Designing a nanobody against a bacterial thiol:disulfide interchange protein

The site on this bacterial thiol:disulfide interchange protein poses a problem of mixed chemistry. A helix rich in acidic side chains runs into a loop bearing aromatic rings, with aliphatic residues nearby. A binder must offer polar partners to the acids while covering the nonpolar surface beside them, since burying a charge without a partner is costly.

Target sequence: MQKLKCLALATLGLSISLASCAKTEQTSTLKQQLEKQGYNFVKQIDAPEGLIGWSGFKDEYPSTVFISKDQKYYIVGDLFNAQNTNLTEEAINTHVKGAVLEQIWKSLEQTTWIQDGKKDAPKIVYVFTDVNCPYCHSFWQKARPWVDSGKVQLRHIMVGVIRENSKAQAATILSSNNPEEIFKQFNLNNGKNKIKDMTNIPKILSDKLDNNAETMEKYGFYATPAIVWKNAKGEIESQQGMPKDLQAILD

Starting nanobody: QVQLQESGGGLVQAGGSLRLSCAVSGSIDPRIRNGWYRQAPGKQREFVASIWILGRTKYRDSVKGRFTISRDNAKNTVYLQMNSLKPEDTAVYYCNALSSRNPLPLGAYNYWGQGTQVTVSS

Modelled complex:
């Protein structure tokens, strides 16, 4: 029989499990606590003596954080030098903006969307869309040259924001055997096909649609279509409402 | 600058009601979401309720059915109606606004009020 050190301590008449986890009594550092609260530390920055400075973001909102070396205090705020230069703004622009954009793109990928176009299309464009959105149908129609040629994949993030029953109609599409085909036929008919309201939307599906709407809200959109893409420099751009220049978005 | 001013806090007996108000002034940027958070002494700030510009609401489980968030766009004011108050609801209540001028990539900003004390006695 193998006697583990824990078992031997337990058989000391008494117990090896002497709450050994409690013996270290380690509390997390302020940095670790802030990470657990959702702060993403991107780059350490210069800071006043006695502080460790960090540039980063929480919920895609960039900031700088300064933590005392004894881990007892932290400051969230802007650091200015004696020449009145905003060192926080410089650090954010230099180190954090790209990481925030990558997090945004990952969050869009993790929504529930309907694929429109080839899986291996070189460009992906996200579209927040509502079944009852006429401009969403117009955008879909005008995007066909790029999508049908294989240049662009649209990812339609279904939301229920225009009418009270929009969520229930989105649920019907998403629950179908082939959401891509149903959505395609719906748009080919310019939104004229009747999409039934799902009664009693299952919790899993309701949560997915709520997450889609929460993502739209989080990113500051309040109109459909809301379109998100990467430009030629790899930067994230967006537009809400019917775009005037589809080539700027889709090329 | 967006400014948030809470009012309506105070002392109330358990089972009582209070209505908090948050007057929003300053920028004309759309307030896409308004919220209420609270912080008891020695505890972390916690979410209470939110309302999105298009009307969707969300509540902390412990306040569902007792608290109601609402928004009066004409007065640019957000309300938290708090009913059936319990001693554990005692906290400083903070109003929050998420404003957006230019959605993505970095167009939305959080703003916070100074807080109003709510004390619920047994």

All structures and binding effects described here are predicted by computer, and none has been measured. Residues are numbered sequentially along each chain, without an antibody numbering scheme.

In the starting model, the nanobody's CDR1 loop rests against target G220 and Y222, CDR2 faces the acidic helix at E214 and E217, and CDR3 reaches from Y61 to the surface around Y219 and F221. Every mutation is in the nanobody. Each variant is made from the baseline, the best design so far, and compared with it.

1. I53Q replaces a CDR2 isoleucine that lies against target Y222. The variant scores below the baseline and is discarded. No reliable binding pose emerges, so its contacts cannot be read. A polar amide is plausibly a poorer partner for the tyrosine ring than a branched hydrocarbon.

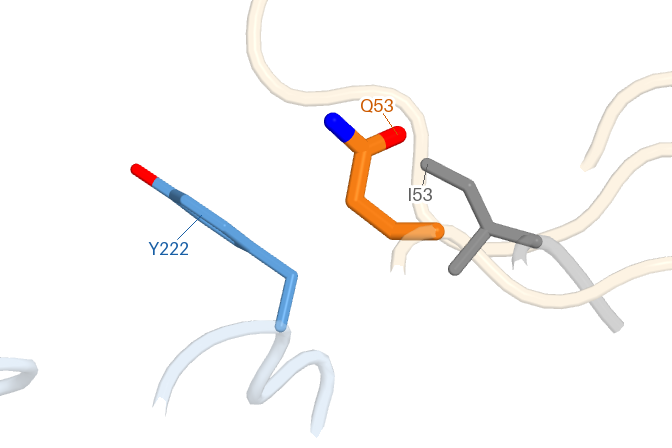
I53Q beside target Y222, with the old side chain in gray, the new one in orange and target residues in blue. Dashes in these pictures mark polar contacts in a single prediction; the text goes by what most predictions agree on, which may be fewer bonds.

2. R33T/W52S/S100P alters all three loops. R33 forms a salt bridge with target E217, W52 covers V161, M216 and E217, and S100 only grazes G220. The combination scores below the baseline, and its placement is uncertain. It removes a charge and a large ring while constraining the CDR3 backbone, and any of these could be responsible.

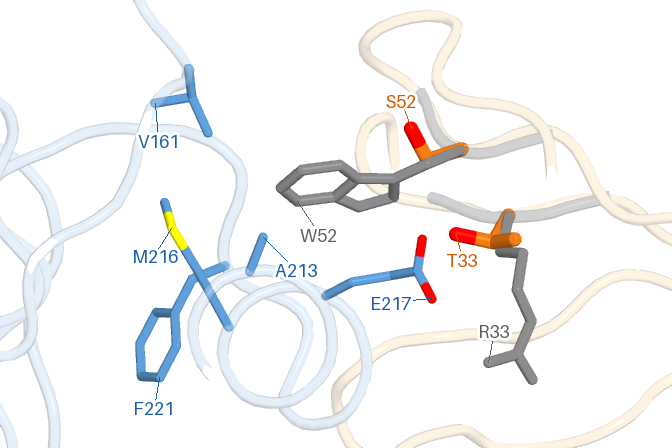
W52S and R33T, overlaid on the earlier design's pose, near target V161, M216 and E217.

3. W52S now appears alone, exchanging the CDR2 indole that covers target V161, M216 and E217 for a small hydroxyl side chain. It scores below the baseline, with no dependable pose. The starting design seems to rely on this nonpolar coverage, which serine cannot supply by itself.

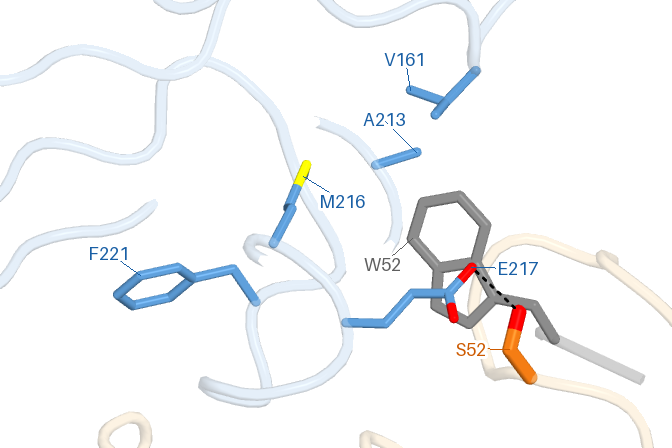
W52S near target V161, M216 and E217.

4. I32Y/W52S/K58R joins the same serine to mutations at I32, which touches target G220 and Y222, and K58, which pairs with E214. The result again scores below the baseline and cannot be docked with confidence. The added mutations fail to rescue W52S, but their individual effects are unknown.

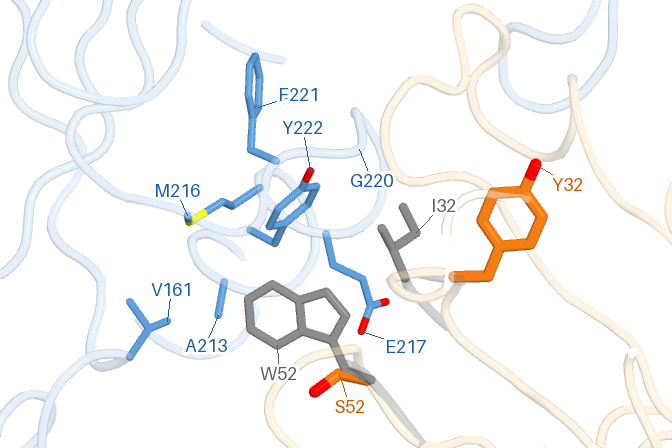
W52S and I32Y, overlaid on the earlier design's pose, near target M216, E217, G220 and Y222.

5. R56K keeps the positive charge of a CDR2 arginine that forms a salt bridge with target E217. The lysine variant scores below the baseline and has no well-defined pose. Charge alone appears insufficient: arginine's flat guanidinium group reaches farther and can donate hydrogen bonds in more directions.

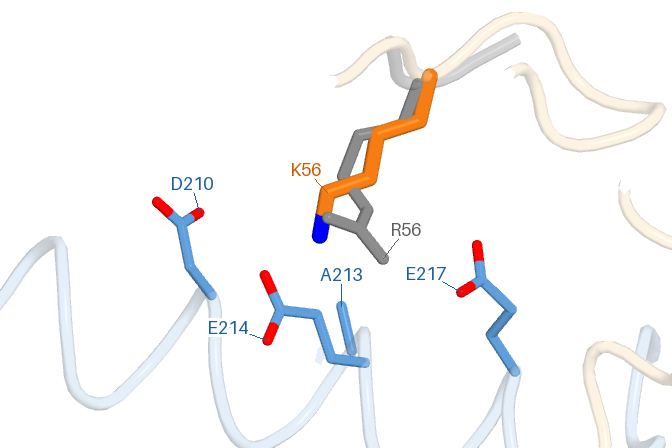
R56K, overlaid on the earlier design's pose, near target D210, A213, E214 and E217.

6. L98I changes the shape of a CDR3 side chain that rests on target Y61. It scores below the baseline, leaving the binding mode unresolved. The two residues are isomers, so moving the branch toward the backbone may disturb either the fit against the ring or the base of the loop.

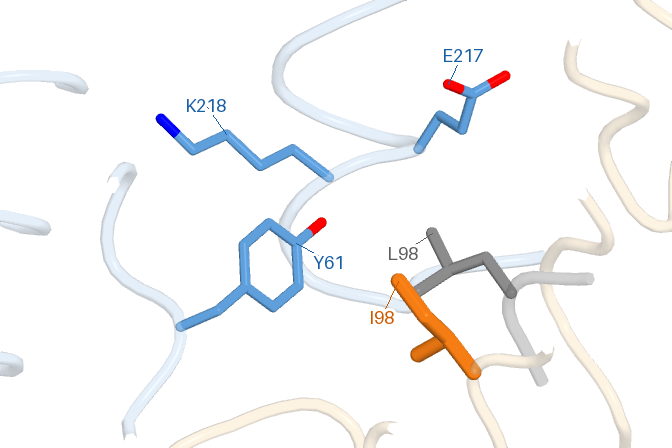
L98I near target Y61, E217 and K218.

7. W52F puts a smaller aromatic ring where tryptophan meets target V161, M216 and E217. Phenylalanine scores below the baseline and yields no trustworthy pose. Aromatic character is apparently not enough here, perhaps because the indole's breadth or its NH group matters in this arrangement of the loops.

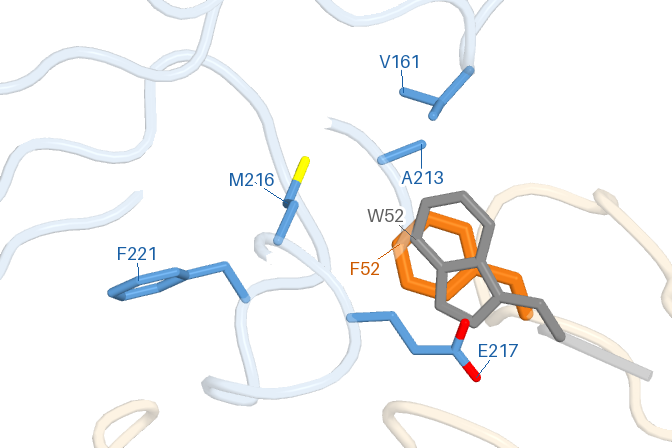
W52F near target V161, M216 and E217.

8. I32Y/P103R/L106A changes one CDR1 and two CDR3 residues. I32 contacts target G220 and Y222, P103 sits against G220 and F221, and L106 brushes E60, P62, K97 and V100. This variant scores below the baseline, without a settled pose. Crowding near G220 is a possible cause, though no mutation can be singled out.

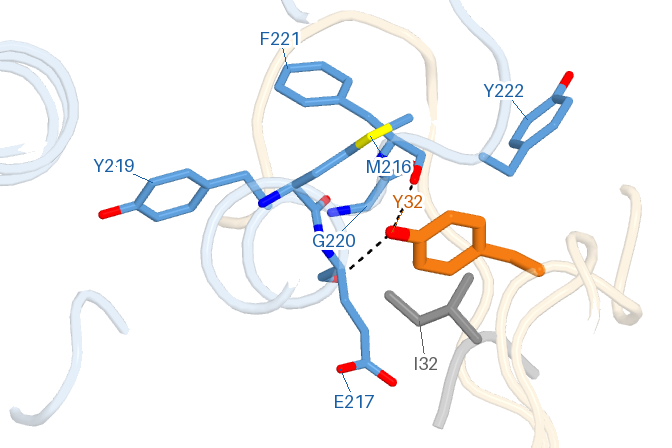
I32Y near target E217, G220, F221 and Y222.

9. P103Y changes only the CDR3 proline lying against target G220 and F221. It scores below the baseline, and the modelled placement is unreliable. Proline is compact and restricts the backbone, so a larger, more flexible residue may fit poorly or loosen the loop's tip.

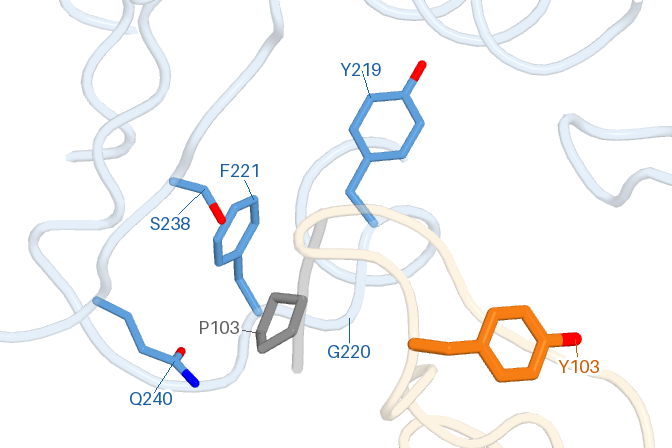
P103Y, overlaid on the earlier design's pose, near target Y219, G220 and F221.

10. W52N places a short amide at the position covering target V161, M216 and E217. The variant scores below the baseline and gives no convincing pose. Serine, phenylalanine and asparagine have each fallen short as single replacements, suggesting that the starting design depends on tryptophan's broad surface.

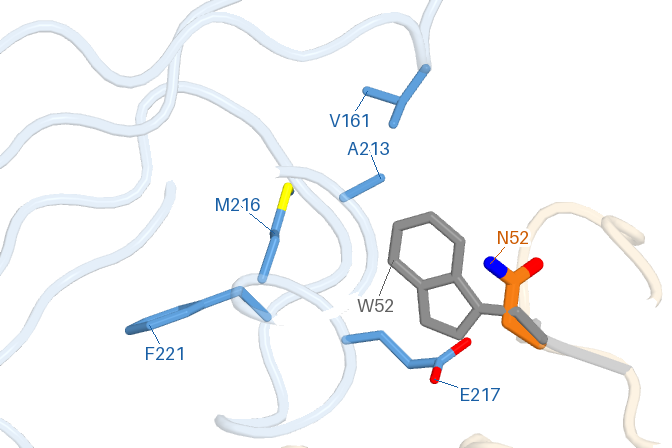
W52N, overlaid on the earlier design's pose, near target V161, M216 and E217.

11. P30I replaces a CDR1 proline that touches target Y222. It scores far above the baseline and takes its place. I30 contacts G220 as well as Y222. In CDR2, I53 gains contact with E217 and G220, and the L54 backbone forms a hydrogen bond to E217, while P103 in CDR3 leaves G220. Freeing the backbone and supplying a branched nonpolar side chain probably lets CDR1 and CDR2 settle more closely onto the target.

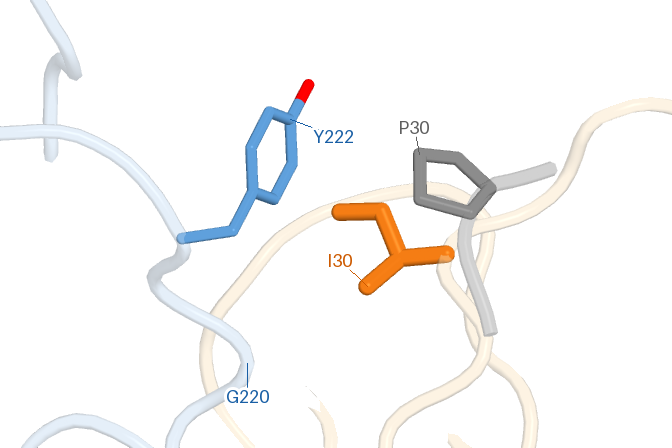
P30I beside target G220 and Y222.

12. R56Q, made with I30 in place, removes the charge from an arginine that now lies against target E214 and E217 and forms a salt bridge with the latter. It scores far below the baseline and has no credible pose. Together with R56K, this suggests that the acidic helix favors both the charge and the geometry of arginine.

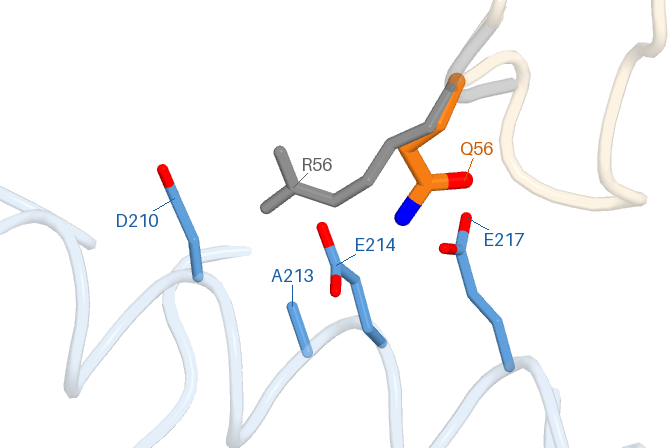
R56Q, overlaid on the earlier design's pose, near target D210, A213, E214 and E217.

13. W52S/G107F/A108V combines a CDR2 mutation with two in CDR3. In this baseline, W52 rests on target E217, G107 has no steady contact, and A108 touches Y61. The variant scores far above the baseline, and all three mutations are carried forward. S52 contacts and hydrogen-bonds to E217, F107 reaches E89 and I92, and V108 stays on Y61. R33 regains a salt bridge to E217, and R56 meets A213. Meanwhile, I30 leaves Y222, I32 leaves G220, and the L54 hydrogen bond disappears.

The phenyl ring may supply a new anchor, and P30I may have made tryptophan dispensable, since W52 had already lost contact with V161 and M216. No mutation can take sole credit, but the earlier W52S result evidently does not hold in every context.

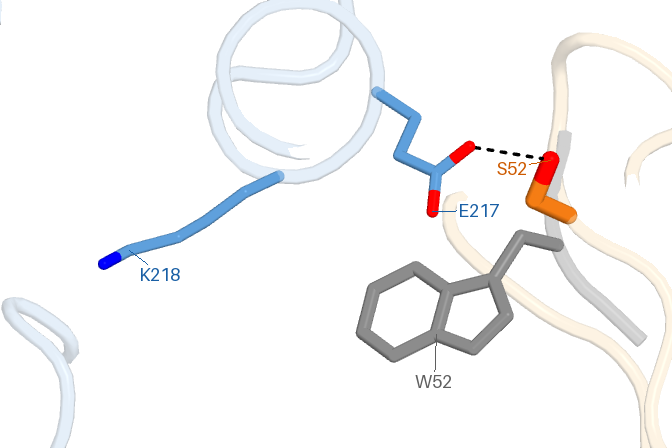
W52S near target E217 and K218.

14. P105G removes a CDR3 proline ring that lies against target Y61 and Y219. The variant scores about level with the baseline, so proline stays. G105 only skims the nearby surface, P103 leaves F221, and R56 loses a salt bridge to E214. However, L104 gains contact with I104 of the target, and L106 with V100 and L101. The more flexible loop seems to trade one set of contacts for another of similar value.

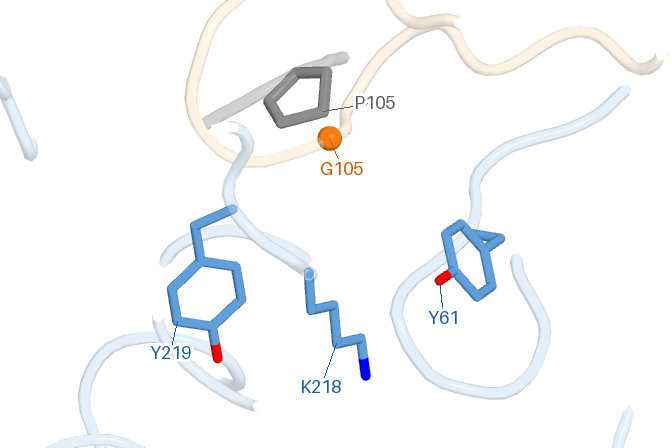
P105G near target Y61, K218 and Y219.

15. L54W/L104Y/P105A enlarges two leucines and replaces the same proline. L54 covers target V161, M216, E217 and Y222. L104 contacts Y219, F221 and S238 and makes a backbone-to-backbone hydrogen bond with Y219, while P105 rests on Y61 and Y219. The variant scores far below the baseline and is set aside.

The pose shifts, rearranging CDR1 contacts and drawing S52 and I53 away from E217. W54 keeps the leucine's contacts and adds F221, but A105 scarcely reaches Y219. Y104 has only a backbone hydrogen bond to S238, having lost its packing and the bond to Y219. Because glycine was tolerated at 105, the bulkier residues, especially Y104, are the likelier cause, though neither is tested alone.

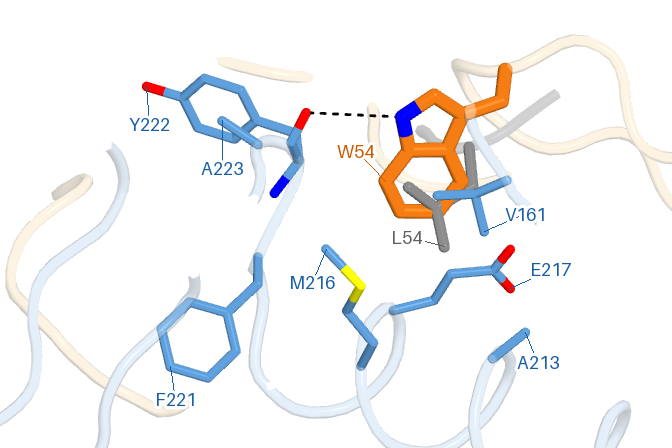
L54W near target V161, M216, E217, F221 and Y222.

16. S99D introduces a negative charge at a CDR3 position with no steady target contact. It scores above the baseline and is retained. D99 makes no steady contact either, and the only change noted is that L106 leaves target P62. The contacts do not explain the gain, although an effect on the loop's own shape is possible.

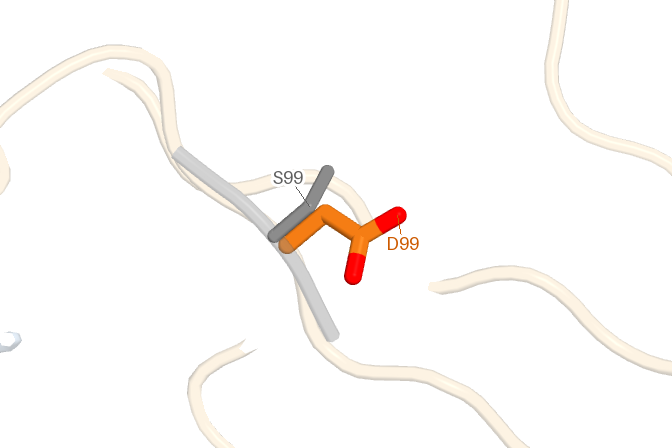
S99D, with no target residue close enough to be drawn.

The best design overall carries P30I/W52S/S99D/G107F/A108V. It scores far above the starting nanobody, and its interface is predicted with confidence.

Final nanobody: QVQLQESGGGLVQAGGSLRLSCAVSGSIDIRIRNGWYRQAPGKQREFVASISILGRTKYRDSVKGRFTISRDNAKNTVYLQMNSLKPEDTAVYYCNALDSRNPLPLFVYNYWGQGTQVTVSS

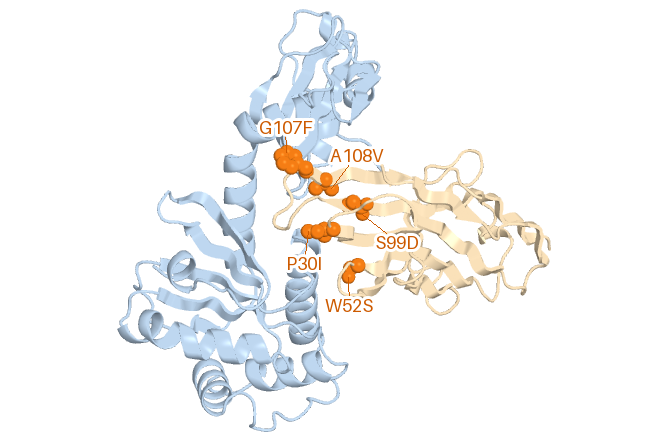
The final complex, with the target in pale blue, the nanobody in pale orange and the side chains that differ from the start as orange spheres.

Against the target's acidic helix, the predictions favor positive charges and hydrogen-bond donors in CDR2. The clearest preference is for arginine at 56, which in the final model pairs with D210, E214 and E217. K58 also pairs with E214, and S52 hydrogen-bonds to E217.

Around the target's aromatic loop, they favor aliphatic side chains of moderate size: I30 against G220, I53 against Y222, and L54 across V161, M216 and Y222. In CDR3, P103 meets F221, and L104 lies against L101, Y219 and F221 while bonding to the Y219 backbone. Target Y61 is covered by nonpolar I32, L98, P105 and V108. At the helix bearing target E89 and I92, F107 provides nonpolar contact, while R101 and Y109 give E89 polar partners. Aspartate is favored at 99 for reasons that remain unclear.

The predictions argue against lysine or glutamine at 56, glutamine at 53, isoleucine at 98 and tyrosine at 103, and less directly against large rings at 54 and 104 together. They also caution against replacing W52 on its own: serine is favored there only in a design that also has I30, F107 and V108.